# Design review: a minibinder against steroid delta-isomerase

The target was a steroid delta-isomerase from Spongiibacteraceae, or possibly one domain of it.

Target sequence: MNLLELFEVSKNPKIAAVERYIKALSAHDIATIDDLFADDATIEDPVGSELIIGKAAILRFYEVGFSSGISARLDGAVRLAANHAVFPFVVELNPGNGEVRMEIIDQFSFNDENKVVAMKAFWSEANMSTP

Starting design, a 67-residue helical minibinder: MKEYDKLIKDLSYRMLAELALVGLNRDGFSEEEIEAAYQKIKAKAETAKSKTEFIDFLVDLLKELLN

A model of the two together, with the target as the first chain:
């Protein structure tokens, strides 16, 4: 094994999952969302609201979001601790018009197969603006 | 979109409603059609037994109107 192969293999699978997630948000890619989440996963979005439980409900949640034409980008490094990834990102709603911008932090919790079993999205009205 | 913010008090339901309404606007629905959709969404937000039921309603509404 040479150093190039080692570096290529060394990318953390949780960082890769977050990058796939952010790309999927902008691509409106339901199939990638389906692949990233565990069957029994939950979403708390925003934190403090009623949980969305199970992959079927989660996919419908993203169908609603994707209908609006959202785009997303990372706004800083992915932080890793234990089975979690925490990452800042920006969502723009109706990006051709620039009507709403949301600054969000997500926490992903992963199972042993590196599927997302829980997602928490930290945001409130204070994190919404017009760009 | 500003006039809709205050009529659905739960922040998570309001976000979902706004996402759906923006989707309709992107597809060129008239202001009158969007207002009619909003009234249905508001009424459902008041009666839905769970967030999942509300999300299902929104998906069904979008499929009906966009397809």
């Amino acid at each position: 094994m040479n150093l190039l192969e080692l570096f290529e293999v060394s990318k953390n699978p949780k960082i890769a999952a977050v990058e796939r997630y952010i790309k999927a948000l902008s691509a409106h890619d339901i199939a990638t969302i389906d692949d990233l989440f565990a069957d029994d996963a939950t979403i708390e979005d925003p934190v403090g609201s009623e949980l969305i439980i199970g992959k079927a409900a989660i996919l419908r949640f993203y169908e609603v979001g994707f209908s609006s034409g959202i785009s997303a980008r990372l706004d800083g490094a992915v932080r890793l601790a234990a089975n979690h990834a925490v990452f800042p990102f920006v969502v723009e709603l109706n990006p051709g018009n620039g009507e709403v911008r949301m600054e969000i932090i997500d926490q992903f919790s992963f199972n042993d197969e590196n599927k997302v079993v829980a997602m928490k999205a930290f945001w409130s009205e204070a994190n919404m603006s017009t760009p | 979109m500003k006039e809709y913010d205050k009529l659905i008090k739960d922040l998570s339901y309001r976000m979902l409603a706004e996402l759906a309404l923006v989707g309709l606007n992107r597809d060129g629905f008239s202001e009158e059609e969007i207002e009619a959709a909003y009234q249905k969404i508001k009424a459902k937000a008041e009666t839905a037994k769970s967030k999942t039921e509300f999300i299902d309603f929104l998906v069904d509404l979008l499929k009906e109107l966009l397809n």

The target's site combined a helical face running from Ala57 to Ser68, strand residues Leu93, Val100 and Met102, and loops around Glu50, Pro95 and Trp123. All structures and outcomes here were computed, and none was measured. Each variant was compared with its parent, the best design at that point.

## I55V

Ile55, in the binder's third helix, lay against the target's Ile52, Arg60 and Phe61. The predicted consequence of shortening it to valine was roughly preserved binding. Val55 lost Ile52 but kept the other two partners, which suggested that the extra reach mattered little. The parent was retained.

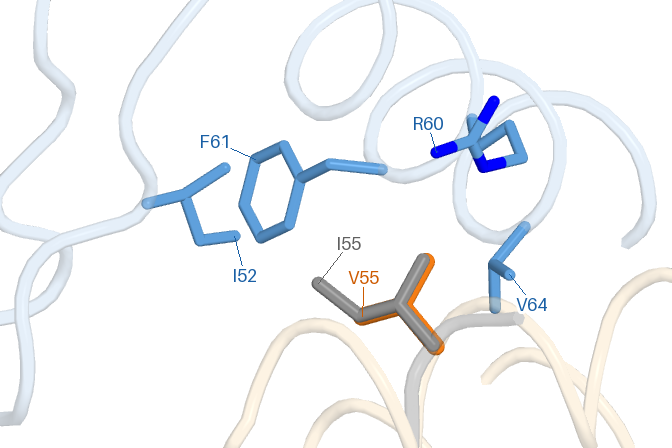
The I55V swap, with the old side chain in gray, the new one in orange, and target residues Ile52, Arg60, Phe61 and Val64 in blue. In every panel, a dashed line is a polar contact in that particular model; only those that persist from model to model count as bonds in the text.

## D56L

Leucine replaced the binder's Asp56, a third-helix residue that rested against the target's Arg60 and formed a salt bridge with it. The modelled effect on binding was strongly detrimental. Leu56 still touched Arg60 but could not pair with its charge, the likely cause of the loss. Binder Arg26 also left target Gly69. The swap was dropped.

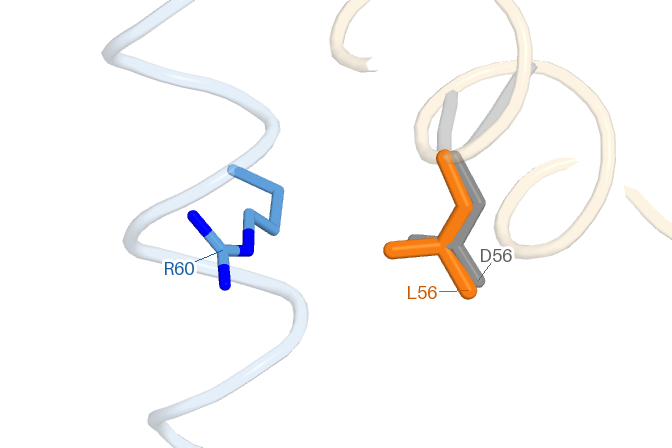
The D56L swap beside target Arg60.

## M15E

Met15, in the binder's first helix, nestled against the target's Met102 and Trp123. With glutamate in its place, predicted affinity worsened sharply. No reliable bound arrangement emerged, plausibly because burying a carboxylate against these nonpolar side chains would strip away its water without compensation. Methionine stayed.

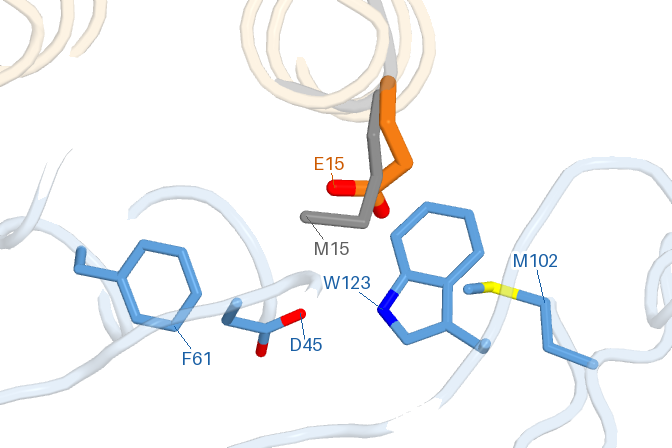
The M15E swap among target Asp45, Phe61, Met102 and Trp123.

## Y38F

This swap removed the hydroxyl from Tyr38, which sat in the binder's second helix without lasting target contact. Computed affinity stayed about flat. Phe38 was likewise outside the interface, so the hydroxyl probably contributed little. The swap was not carried forward.

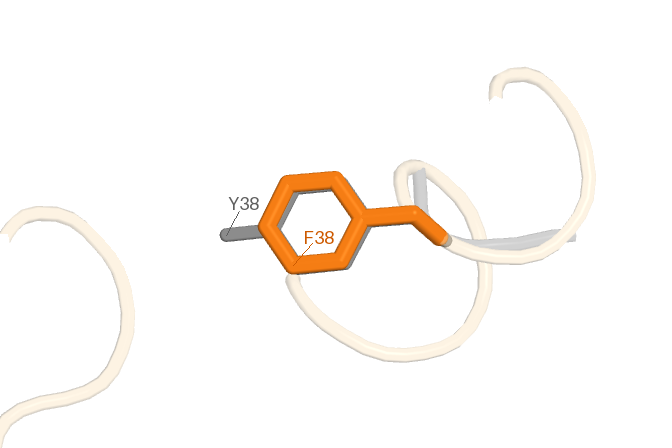
The Y38F swap, with no target residue near enough to draw.

## V59K

Lysine replaced Val59, which leaned on the target's Arg60 from the binder's third helix. The variant was predicted to associate far less readily than the parent and was set aside. It could not be placed with confidence, but a long, positive side chain beside Arg60 may have brought both repulsion and crowding.

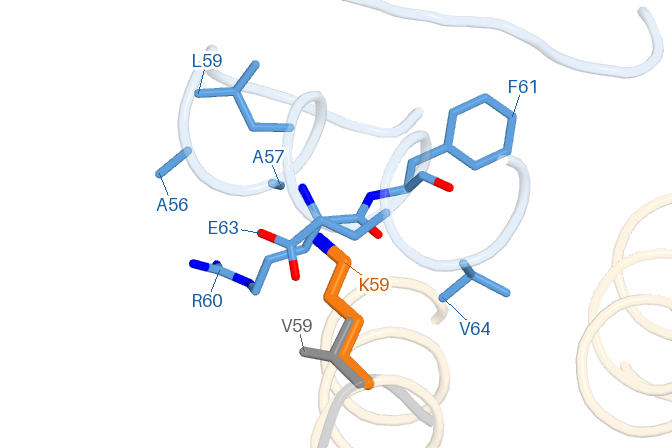
The V59K variant laid onto the parent's pose, near target residues including Ala57, Arg60, Glu63 and Val64.

## G23K

Gly23, in the binder's first helix, only grazed the target's Ser67 and Ser68. The expected consequence of placing lysine there was weakened binding. Lys23 met Ser67, but binder Arg26 lost its packing against target Ser68 and Gly69, and binder Val59 came away from target Arg60. The added bulk may have disturbed a close fit between helices. Glycine was kept.

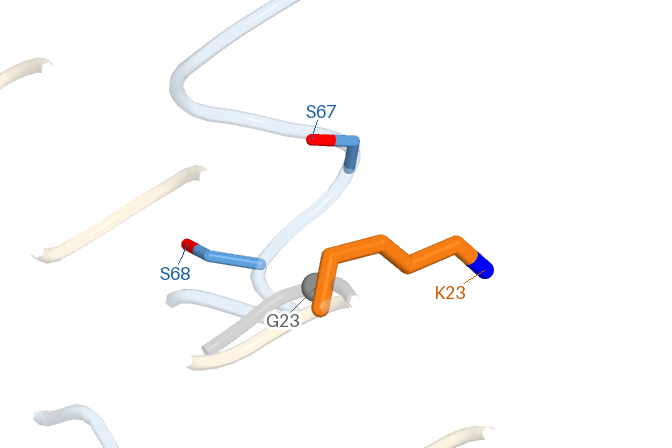
The G23K swap beside target Ser67 and Ser68.

## D56P

Proline replaced the binder's Asp56, the salt-bridge partner of target Arg60. The predicted effect on binding was severely detrimental, and the swap was discarded. The modelled complex was uncertain. Besides removing the charge, proline lacks a backbone amide hydrogen and could have distorted the third helix.

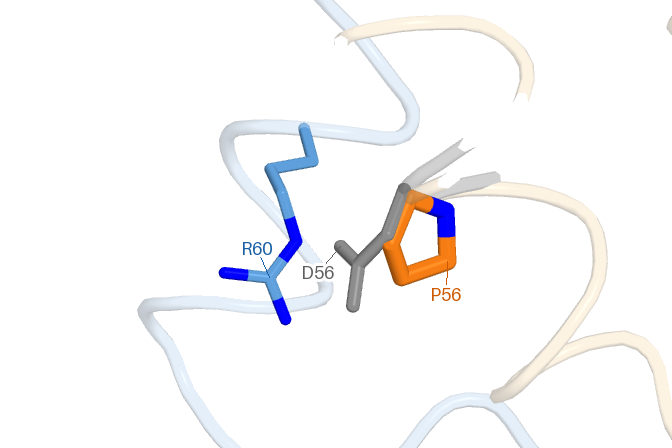
The D56P swap next to target Arg60.

## E3Y

Glu3, in the binder's N-terminal loop, had no persistent contact with the target. With tyrosine there, predicted affinity improved, and this variant became the parent. Tyr3 found no steady partner either, but binder Met1 now reached target Val100 and Met128, and binder Tyr4 hydrogen-bonded to target Glu125. The benefit therefore seemed indirect, perhaps arising from a repositioned N-terminus.

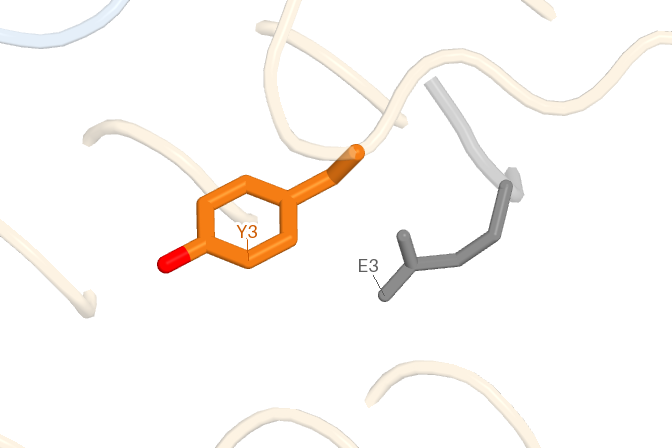
The E3Y swap, with the old binder laid onto the new pose and no target residue close enough to draw.

## K51F

Phenylalanine replaced Lys51 in the binder's third helix. The lysine had hydrogen-bonded to the target's Ser49 and the backbones of Asp45 and Glu50, while lying along Glu50 and Ile52. Computed affinity came out roughly level. Phe51 lost the side-chain hydrogen bonds, kept the packing and its own backbone bond to Glu50, and added target Phe61. Aromatic contact may have offset the polar losses. Lysine remained in the parent.

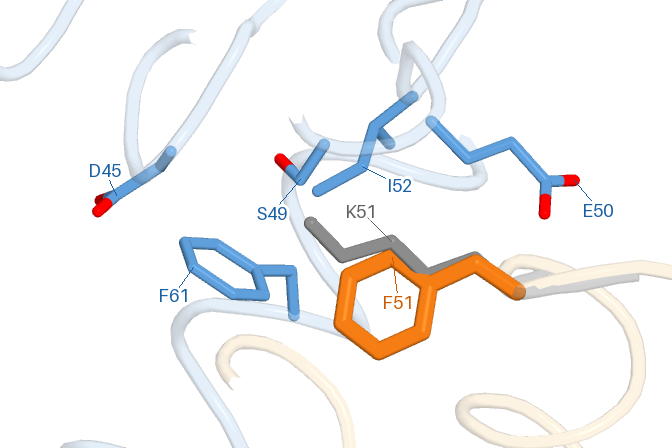
The K51F swap among target Asp45, Ser49, Glu50, Ile52 and Phe61.

## D56L revisited

Leucine again replaced the binder's Asp56, which still paired with target Arg60 in the parent carrying E3Y. The variant was expected to associate much less readily than that parent and was rejected. This time no dependable pose was found. The added N-terminal contacts apparently could not make up for the missing salt bridge.

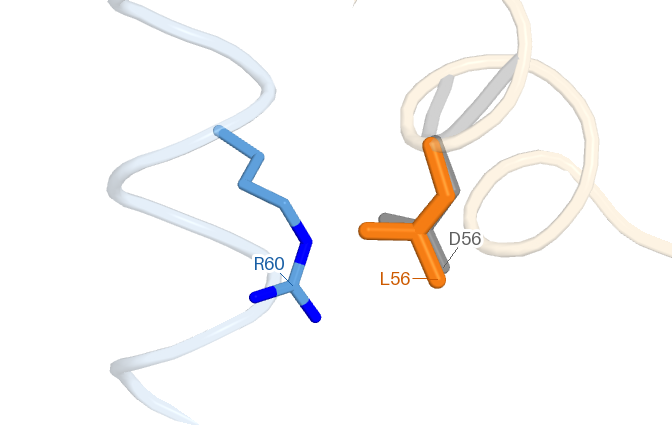
The D56L variant laid onto the parent's pose beside target Arg60.

## V22F

Val22, in the binder's first helix, fitted against the target's Ser68, Leu93 and Asn94. Enlarging it to phenylalanine resulted in weaker predicted binding. Phe22 kept Ser68 and Leu93 and traded Asn94 for target Pro95 and Val100, while binder Tyr4 lost its hold on target Glu125 and Met128, hydrogen bond included. Accommodating the ring may have shifted the binder at the expense of these more distant contacts. Valine stayed.

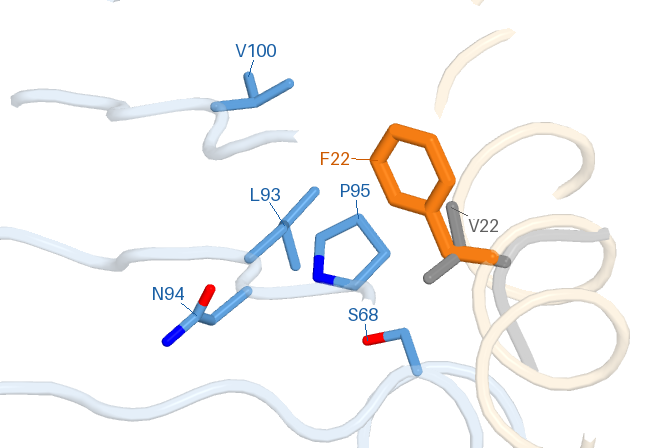
The V22F swap among target Ser68, Leu93, Asn94, Pro95 and Val100.

## K63Q

Glutamine replaced Lys63, which lay late in the binder's third helix and only brushed the target's Glu63. The modelled effect on binding was essentially neutral. Gln63 made the same marginal contact, suggesting that the opposite charges had contributed little at this edge. The parent was unchanged.

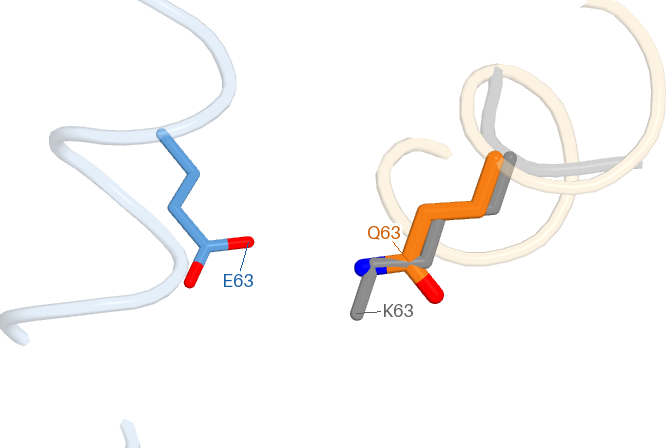
The K63Q swap near target Glu63.

## D56Q

Here the binder's Asp56, salt-bridged to target Arg60, became glutamine. Predicted affinity fell steeply, and aspartate was kept. There was no trustworthy pose to inspect. However, glutamine is polar and comfortable in helices, so together with leucine and proline it pointed to the lost negative charge as the probable common cause.

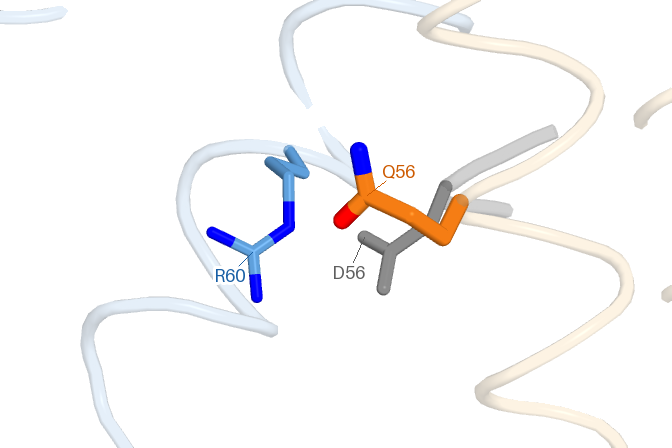
The D56Q variant laid onto the parent's pose next to target Arg60.

## L62R

Arginine replaced Leu62, which scarcely reached the target's Ser67 from the binder's third helix. Computed affinity went up, and the swap joined E3Y in the parent. Arg62 settled against Ser67, where a longer side chain with a polar tip plausibly suited the surface. Elsewhere, binder Val22 exchanged target Asn94 for Pro95, and binder Leu19 lost target Leu93, so a wider adjustment may also have contributed.

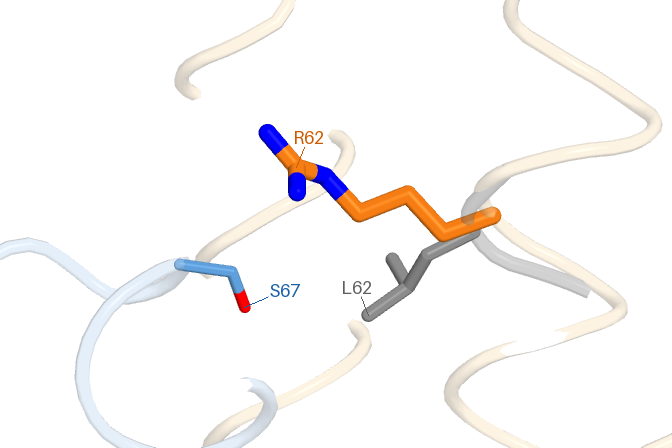
The L62R swap beside target Ser67.

## S50Y

Tyrosine replaced Ser50, in the loop before the binder's third helix, where the serine made only glancing contact with target Glu50. The variant was predicted to engage the target far less readily than the parent and was dropped. Its placement was uncertain, so contacts did not explain the loss. Serine often caps the start of a helix, a role that a bulky ring might have disrupted.

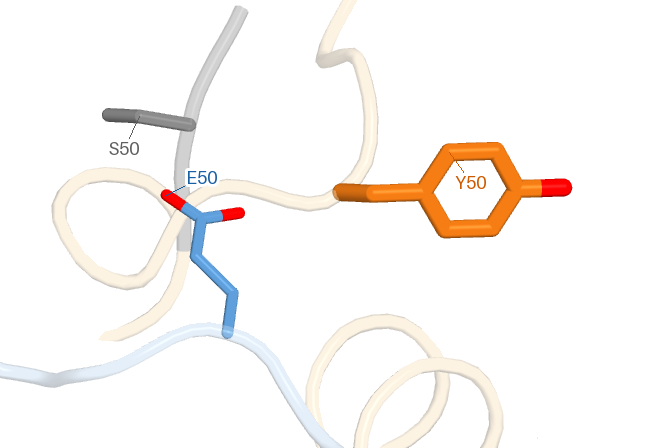
The S50Y variant laid onto the parent's pose near target Glu50.

## G23Q

Glutamine replaced the binder's Gly23, which lightly skirted target Ser67 and Ser68. The predicted consequence was greatly weakened binding. Gln23 lay against Ser67 and hydrogen-bonded to its side chain and to both serine backbones. However, binder Arg26 lost its bond to the Ser67 backbone and its contact with target Gly69, and binder Arg62 lost Ser67, although binder Leu11 gained target Ser124. Like lysine, glutamine appeared to displace contacts worth more than those it made. Glycine was retained.

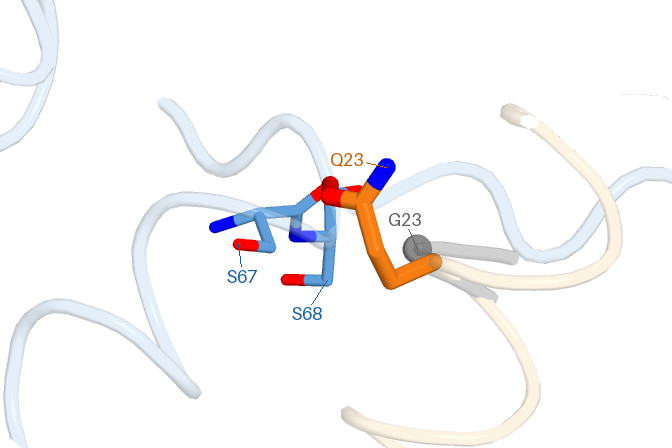
The G23Q swap next to target Ser67 and Ser68.

## E18F

Phenylalanine replaced Glu18, which made faint contact with the target's Pro95 from the binder's first helix. The modelled effect on binding was favorable, and the swap was kept. Phe18 rested on target Leu93 and Pro95, and binder Tyr3 also reached Pro95. An aromatic ring probably covered this nonpolar patch better than a carboxylate could.

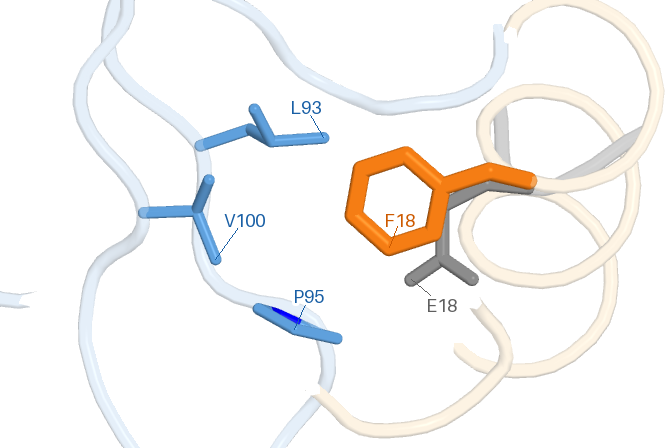
The E18F swap among target Leu93, Pro95 and Val100.

## The resulting design

The best design overall carried E3Y, L62R and E18F. It was predicted to bind far better than the start, with a confidently modelled interface.

Final sequence: MKYYDKLIKDLSYRMLAFLALVGLNRDGFSEEEIEAAYQKIKAKAETAKSKTEFIDFLVDLRKELLN

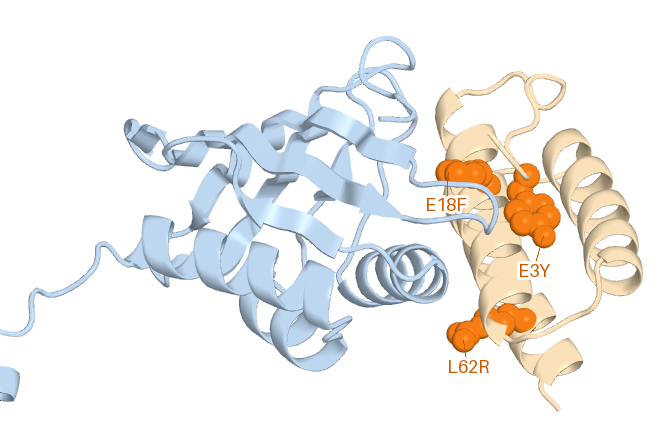
The whole final complex, with the target in pale blue, the binder in pale orange, and the side chains changed by E3Y, E18F and L62R as orange spheres.

## What this target wants from a binder

The predictions favored a nonpolar face on the binder's first helix: Leu11 and Met15 around target Trp123, Leu16 on target Phe61 and Val64, Leu19 by target Gly65 and Ser68, and Phe18 and Val22 on target Leu93 and Pro95. Polar contacts flanked it, with binder Tyr4 and Arg14 engaging target Glu125 and binder Arg26 bonding to the backbone of target Ser67. Of these positions, only 15, 18 and 22 were varied, favoring methionine, an aromatic ring and a compact side chain, respectively.

On the binder's third helix, the clearest preference was for aspartate at 56, facing target Arg60, with valine preferred to lysine at 59. Arginine was favored at 62, as was tyrosine at 3 in the N-terminal loop. Binder positions 38, 51, 55 and 63 each tolerated the one swap tried.

The predictions argued against removing the binder's charge at 56, or introducing an acid at 15 or a positive charge at 59. They also disfavored large rings at 22 and 50 and long side chains in place of Gly23. At 22 and 23, new local contacts came with losses elsewhere, so the favored designs left room for the rest of the interface.